Side-Chain Replacements in a Nanobody Against an Ap4A Hydrolase

The target is a diadenosine tetraphosphate (Ap4A) HIT family hydrolase from Actinomycetes.

Target sequence: MRYPKAVTSRPTPHSGCLFCRPDDPESNEVLVEGDLVYVRRDNYPAAKGHVEVVPLRHVESYFDLTPEEAAETHELVKKARRMLDEEFHPDGYTIGINEGRAAGRTVDHVHIHLIPRYTGDVADPRGGVRHVLPGTDPDRWGA

Starting nanobody, numbered sequentially along the chain: EVQLVESGGGVVQPGGSLRLSCVASRITYRLYVMAWYRQTPGNQRDWLATIFLSGRARYADSVKGRFTVSRDNAKNTVYLQMNSLRPEDTALYYCRDSFGNYWGQGTLVTVSS

Computed backbone of the complex, before any changes:
């Protein structure tokens, strides 16, 4: 009679969540593995070098990250930026989180977007993240 | 652009071993994530193993326990040690820089009696 193997401490995958399966190369191209957080290539990149920083635990809200997860998230955003600087030499970054469906989240697992930006990638980049909603007019800010 | 050159392929009998090498050149960034894939005629490339800059590795279930990936960062070289080879391991083997998304040209492994 065989004893069952000890249960591992890895987080339990949430069914249907691609972010819960960093070990599945069909779902995830992992670039950095941390203790609690990892970096993956975006499957539908908005720009060359677009990556996401993602907790290993299935957690839906950025505001429910543990202090340790939040600290490592920050460290991995910085590490990913250095890696992207080396390869792609971007002129800037847009960094953001879509918290909740009203903000456009389609997968209910926290993921921080790190989007490299290149001079000329849009005609007028002023306003930045404000353009997620219509009506941003940077020319009016001096008024 | 990173250039990758695989070597060490050849013909072996079932149960045999081969060690593949992948030498990287023209490097402008660190080789953060390196991987091995293989391809049989008429099929897509299958992922086999990934090795991170730290030396930590992951393996596909089909090769776990038989294949070992390793790296020598001073030589910009990644290795695939293949043991207990089977006829179904016959394929063209590719090295990939997964971070920069560059591929080598491949090295052929044939396992037949």
């Amino acid at each position: 009679m065989r004893y069952p193997k000890a249960v591992t401490s890895r987080p339990t995958p949430h069914s249907g969540c691609l972010f819960c399966r960093p070990d599945d190369p069909e779902s995830n191209e992992v670039l950095v593995e941390g203790d609690l957080v990892y970096v993956r290539r975006d499957n539908y990149p908005a720009a060359k070098g677009h990556v996401e920083v993602v907790p290993l635990r299935h957690v839906e809200s950025y505001f429910d990250l543990t202090p340790e997860e939040a600290a490592e998230t920050h460290e991995l955003v910085k590490k990913a930026r250095r890696m992207l600087d080396e390869e792609f030499h971007p002129d800037g970054y847009t960094i953001g989180i879509n918290e909740g469906r009203a903000a456009g989240r389609t997968v209910d697992h926290v993921h921080i977007h790190l989007i490299p930006r290149y001079t000329g990638d849009v005609a007028d980049p002023r306003g930045g993240v404000r353009h997620v909603l219509p009506g941003t007019d940077p020319d009016r800010w001096g008024a | 652009e990173v250039q990758l050159v695989e070597s060490g392929g050849g013909v072996v009998q079932p149960g045999g071993s081969l060690r593949l090498s992948c030498v990287a050149s023209r490097i402008t960034y660190r080789l953060y994530v390196m991987a091995w894939y293989r391809q049989t005629p008429g099929n897509q490339r299958d992922w086999l193993a990934t090795i991170f800059l730290s030396g930590r590795a992951r393996y596909a279930d089909s090769v776990k326990g038989r294949f070992t990936v390793s790296r020598d960062n001073a030589k910009n070289t990644v290795y695939l040690q293949m043991n207990s080879l089977r006829p179904e391991d016959t394929a063209l083997y590719y090295c990939r820089d997964s971070f920069g998304n560059y591929w080598g040209q491949g090295t052929l492994v044939t396992v037949s009696s």

All structures here are computer models, and all effects on binding are predicted from them rather than measured.

The first step is G100Q, in the binder's CDR3, and predicted binding worsens. Glutamine adds a polar side chain and restricts a backbone that glycine leaves flexible. Neither version can be placed reliably on the target, so no contact explains the loss. The starting design remains the incumbent, the best design so far.

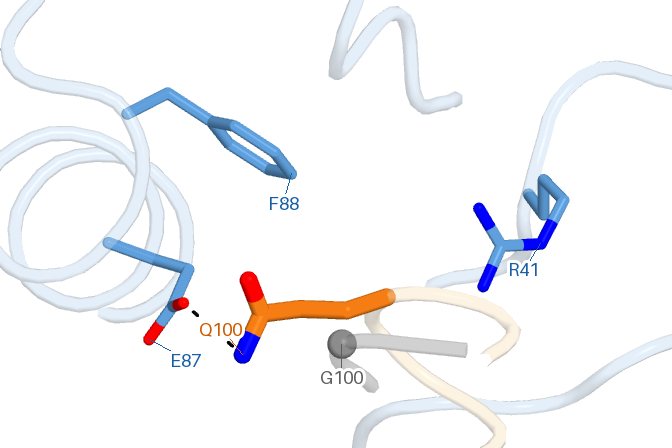
G100Q is shown near target Arg41, Glu87 and Phe88, with the old side chain gray, the new one orange and target residues blue. The close-ups each come from a single predicted structure, whose polar contacts are dashed; the text goes by what most predictions agree on, which may be fewer bonds.

With R30F in place, the binder is predicted to underperform the incumbent. This CDR1 replacement trades a positive charge for an aromatic ring. The charge may be useful, but the binding position is uncertain both before and after, and Arg30 stays.

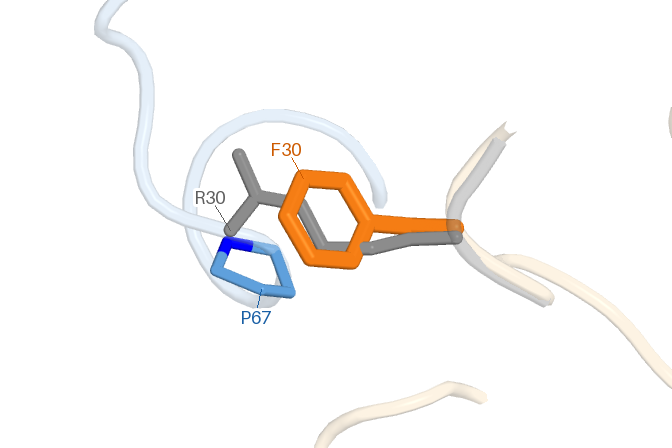
R30F is shown with target Pro67, the old binder laid onto the new pose.

The modelled grip of the variant carrying R58L and Y102N loosens. The binder gives up a charge in CDR2 and a ring in CDR3. Without a dependable complex, the loss cannot be assigned to either, and both are dropped.

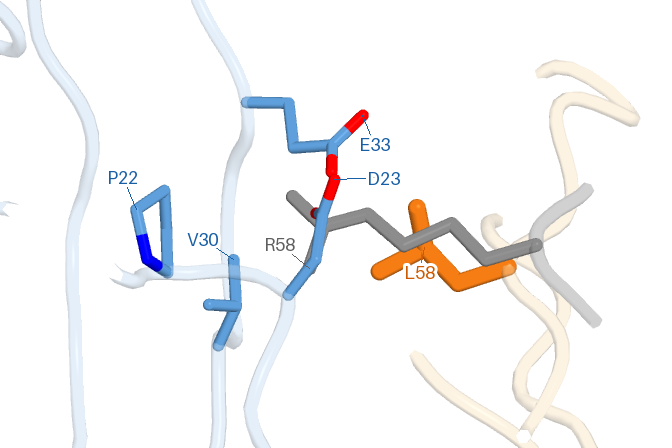
R58L is shown with target Pro22, Asp23, Val30 and Glu33.

Next comes Y29F, in CDR1, for which computed binding worsens. Only the hydroxyl of binder Tyr29 is removed, leaving a more hydrophobic ring. The model still finds no settled way to dock.

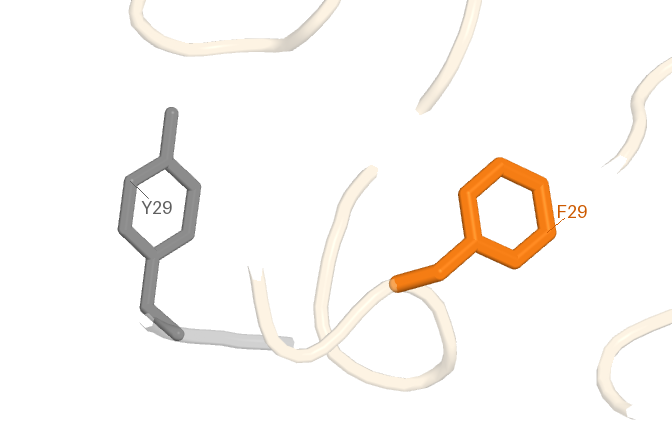
Y29F is shown with the old binder laid onto the new pose and no target residue close enough to draw.

With Y29W at the same position, the binder is expected to fall short of the incumbent. Tryptophan offers a broader ring, yet the placement remains unresolved. More aromatic surface is apparently not what this position needs.

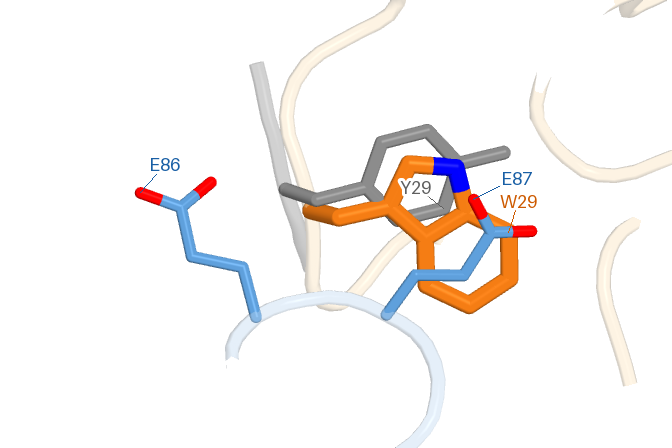
Y29W is shown with target Glu86 and Glu87.

The predicted hold of the R30N variant on the target loosens. Asparagine is polar but short and neutral. Two quite different substitutes for binder Arg30 have now lost, which suggests that its charge or reach matters, although there are no trustworthy contacts to confirm this.

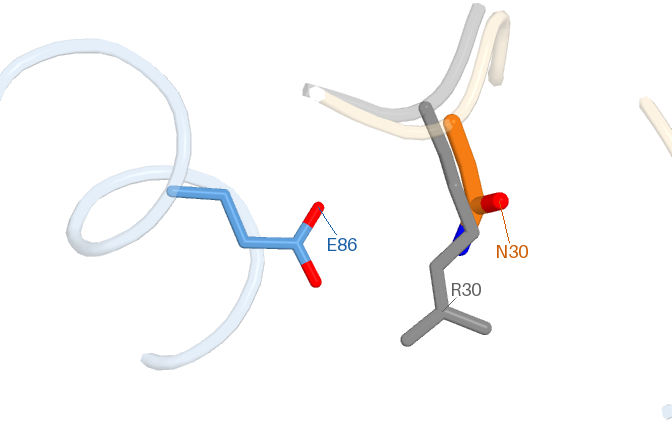
R30N is shown with target Glu86.

When R30N is paired with Y32F, modelled binding again falls below that of the incumbent. CDR1 loses both the arginine's charge and the hydroxyl of Tyr32. The docking is uncertain and R30N is already unfavorable alone, so the step says little about Y32F.

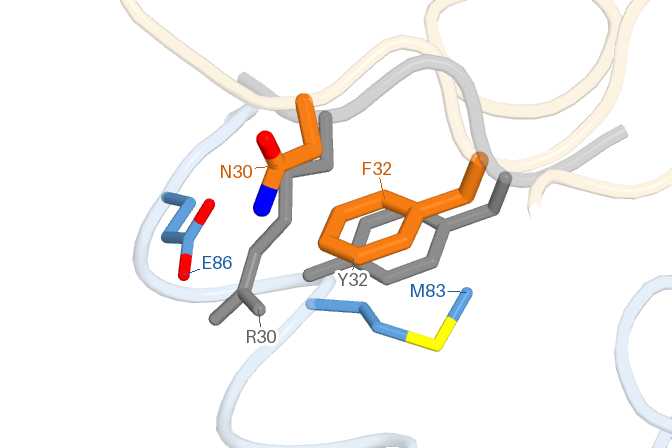
Y32F and R30N are shown with target Met83 and Glu86.

With R56L in CDR2, the binder is predicted to underperform the incumbent. Leucine cannot form the salt bridges available to arginine, but no reliable structure shows whether that is the cause. The starting sequence still stands.

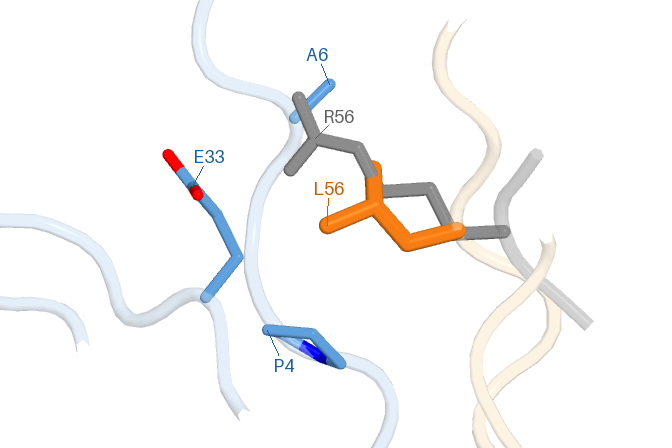
R56L is shown with target Pro4, Ala6 and Glu33.

The computed grip of the Y29N variant tightens. The binder now takes a well-defined position, in which its Asn29 lies against target Glu87 and forms a hydrogen bond to it. An amide is a good donor to a carboxylate, and this compact one plausibly fits where tyrosine, phenylalanine and tryptophan are too bulky. Y29N is carried forward.

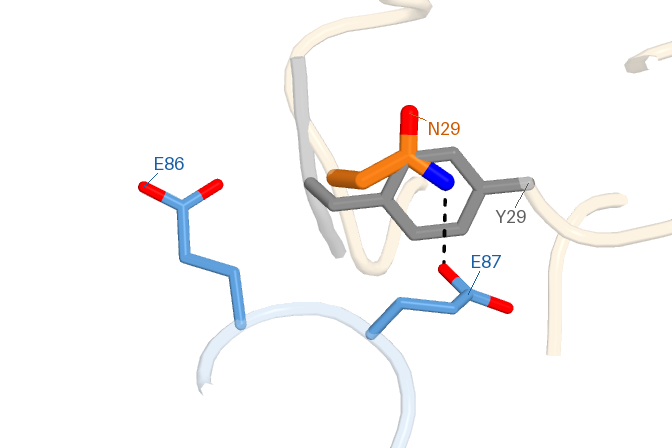
Y29N is shown with target Glu86 and Glu87.

The next step combines R58K and R96F, and predicted binding worsens sharply. In the incumbent, Arg58 of CDR2 forms salt bridges with target Asp23 and Glu33. Arg96 of CDR3 forms one with target Glu29, despite lying near the like charge of target Arg41. The variant no longer docks convincingly. Lysine keeps its charge whereas phenylalanine has none, so R96F is the more natural suspect, but neither replacement is tested alone.

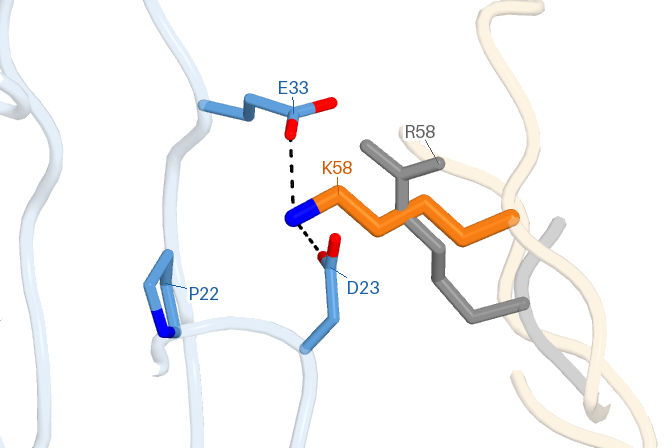
R58K is shown with target Pro22, Asp23 and Glu33.

With F99L in CDR3, the binder is predicted to outperform the incumbent. Binder Phe99 rests against target Leu31, Met83, Leu84 and Glu87. Leucine keeps the contacts with Met83 and Glu87, along with a backbone hydrogen bond to target Arg41, while binder Arg96 and Ser98 gain packing against target Glu29. The smaller hydrophobic side chain may let the whole loop settle more closely. F99L joins Y29N in the incumbent.

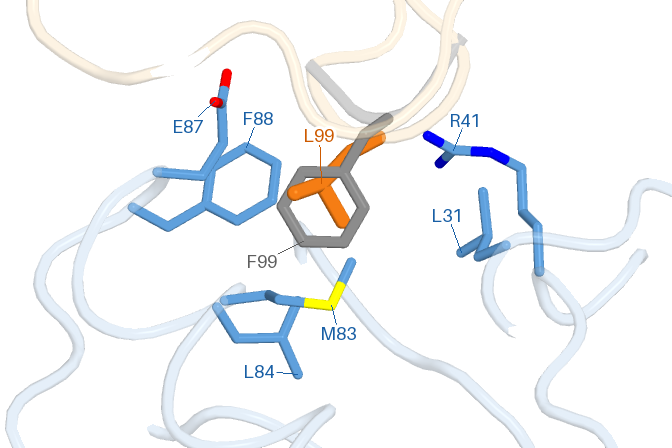
F99L is shown with target Leu31, Arg41, Met83, Leu84, Glu87 and Phe88.

The modelled grip of the variant with R30H and G100P loosens. The salt bridge from binder Arg30 to target Glu86 becomes a hydrogen bond from histidine. Binder Gly100 only grazes target Arg41, Glu87 and Phe88, whereas proline presses against Glu87. Binder Leu99 gains contact with target Leu31 and Phe88, but target Glu29 loses its packing with binder Arg96 and its hydrogen bond with Ser98. Either the weaker charge pairing or a stiffer CDR3 could be responsible, and neither replacement is kept.

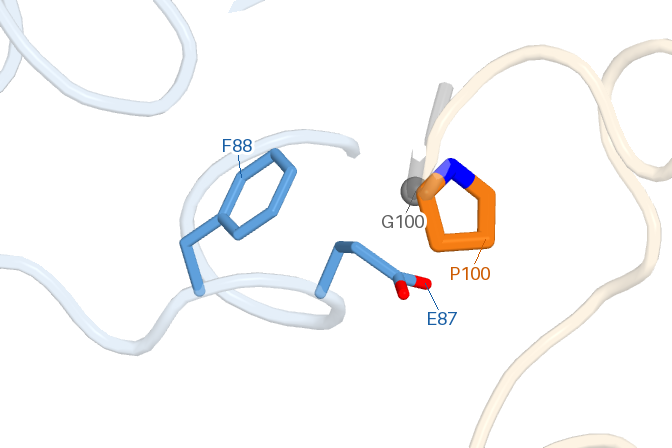
G100P is shown with target Glu87 and Phe88.

For N29H together with R30Y, computed binding worsens greatly. Binder Asn29 donates hydrogen bonds to target Glu87 and the backbone of Glu86, while histidine touches both residues but keeps only the bond to Glu87. Binder Tyr30 makes just glancing contact with Glu86, where arginine formed a salt bridge. CDR1 thus seems less well matched to this acidic stretch of helix, though the share of each replacement is unknown.

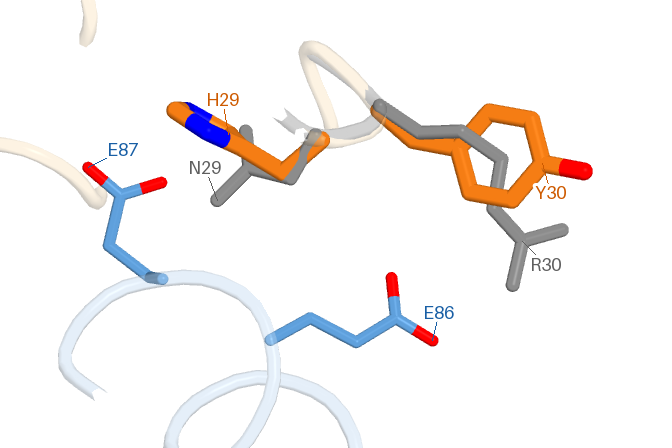
N29H and R30Y are shown with target Glu86 and Glu87.

With R58Y in place, the binder roughly matches the incumbent in predicted binding. Binder Arg58 has a salt bridge to target Glu33, a hydrogen bond to the backbone of Pro22, and packing against Asp23, Val30 and Glu33. Tyrosine instead forms a hydrogen bond to Glu33 and lies against it and target Met1 and Arg2. The exchange appears about even, and the incumbent keeps arginine.

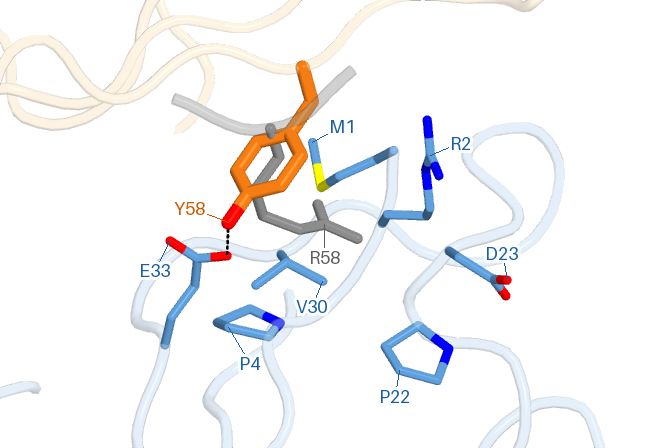
R58Y is shown with target Met1, Arg2, Pro22, Asp23, Val30 and Glu33.

The expected grip of the variant with N29F and R96E loosens severely, and its position on the target becomes indeterminate. The phenylalanine side chain cannot supply the hydrogen bonds that binder Asn29 makes to target Glu86 and Glu87. Glutamate at binder position 96 puts a negative charge where arginine paired with target Glu29, probably turning attraction into repulsion. Both may contribute, and both are discarded.

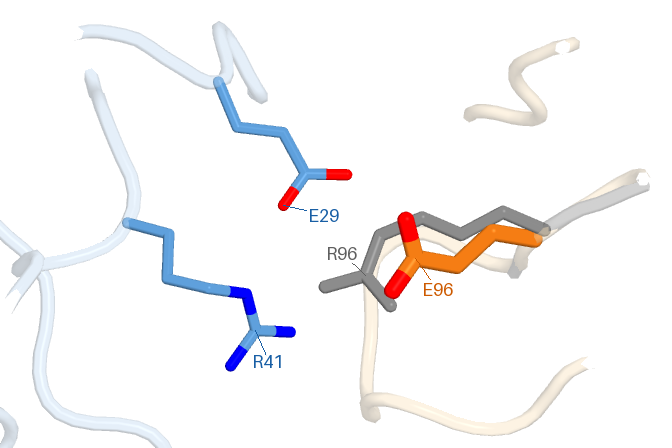
R96E is shown with target Glu29 and Arg41, the variant laid onto the earlier design's pose.

R58Y then returns alongside S98R, and predicted binding improves. Binder Tyr58 again replaces the salt bridge to target Glu33 with a hydrogen bond. In CDR3, Arg98 gives up serine's hydrogen bond to target Glu29, but keeps the packing there and the backbone bond to target Arg41. It also reaches target Leu31 and bonds to the backbone of Val30.

Elsewhere, binder Thr28 and Tyr102 gain hydrogen bonds to target Glu87, and binder Leu99 meets target Leu31. Binder Asn29, Phe52 and Arg96 lose packing against target Glu86, Leu31 and Glu29, respectively. Since R58Y alone is about neutral, the gain points to S98R, at least in the company of Tyr58. Arginine's long chain and terminal donors probably suit this surface, which offers both nonpolar atoms and a backbone acceptor. Both replacements enter the incumbent.

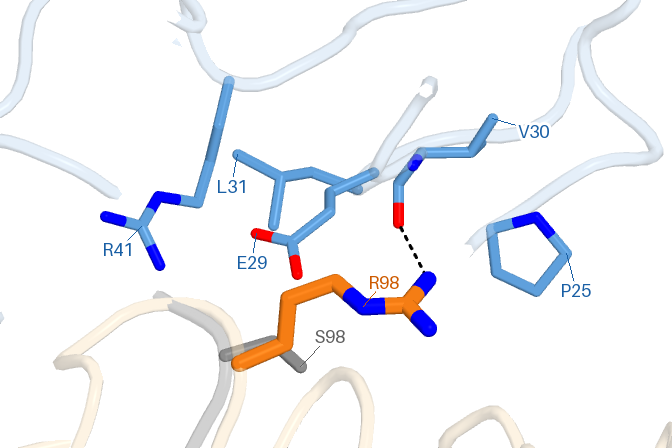
S98R is shown with target Pro25, Glu29, Val30, Leu31 and Arg41.

With Y58F in place, the binder is predicted to underperform the incumbent. The ring still rests on target Glu33, but the hydrogen bond disappears with the hydroxyl. Arginine and tyrosine, which perform alike at this binder position, can both donate to the carboxylate, so a donor seems to be what matters. Tyr58 is retained.

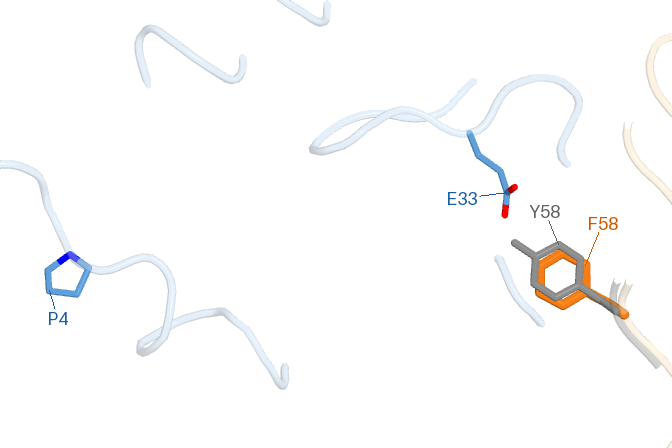
Y58F is shown with target Pro4 and Glu33.

The best design overall carries Y29N, R58Y, S98R and F99L. Its predicted binding is far better than that of the starting nanobody, and its interface is modelled with confidence.

Final sequence: EVQLVESGGGVVQPGGSLRLSCVASRITNRLYVMAWYRQTPGNQRDWLATIFLSGRAYYADSVKGRFTVSRDNAKNTVYLQMNSLRPEDTALYYCRDRLGNYWGQGTLVTVSS

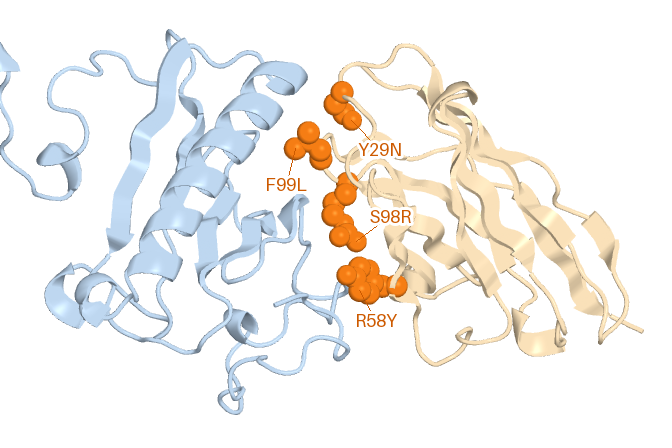
The final complex is shown with the target pale blue, the binder pale orange and the side chains that differ from the start as orange spheres.

Against this target, the predictions favor hydrogen-bond donors and positive charges arranged around a modest hydrophobic center. On the target's helix, Glu87 accepts hydrogen bonds from binder Thr28, Asn29 and Tyr102, and Glu86 accepts one from binder Tyr32. Binder position 29 does best with a small amide. Arginine is preferred at position 30, although its salt bridge to target Glu86 in intermediate designs is not among the final contacts.

Target Glu33 is met by a salt bridge from binder Arg56 and by a donor at position 58, either tyrosine or arginine. Target Glu29 pairs with binder Arg96, and a long arginine at binder position 98 reaches the backbone of target Val30. At the center, target Leu31 and Met83 are better served by leucine than by phenylalanine at binder position 99. Binder Val33, Trp47, Phe52 and Asn101 add packing, but their preferences are untested.

The predictions argue against aromatic rings at binder position 29, neutral replacements for Arg30 or Arg56, a ring without a donor at position 58, and glutamine in place of Gly100. They also discourage proline at position 100 and removing or reversing the charge of Arg96, with the caution that this evidence comes only from paired replacements.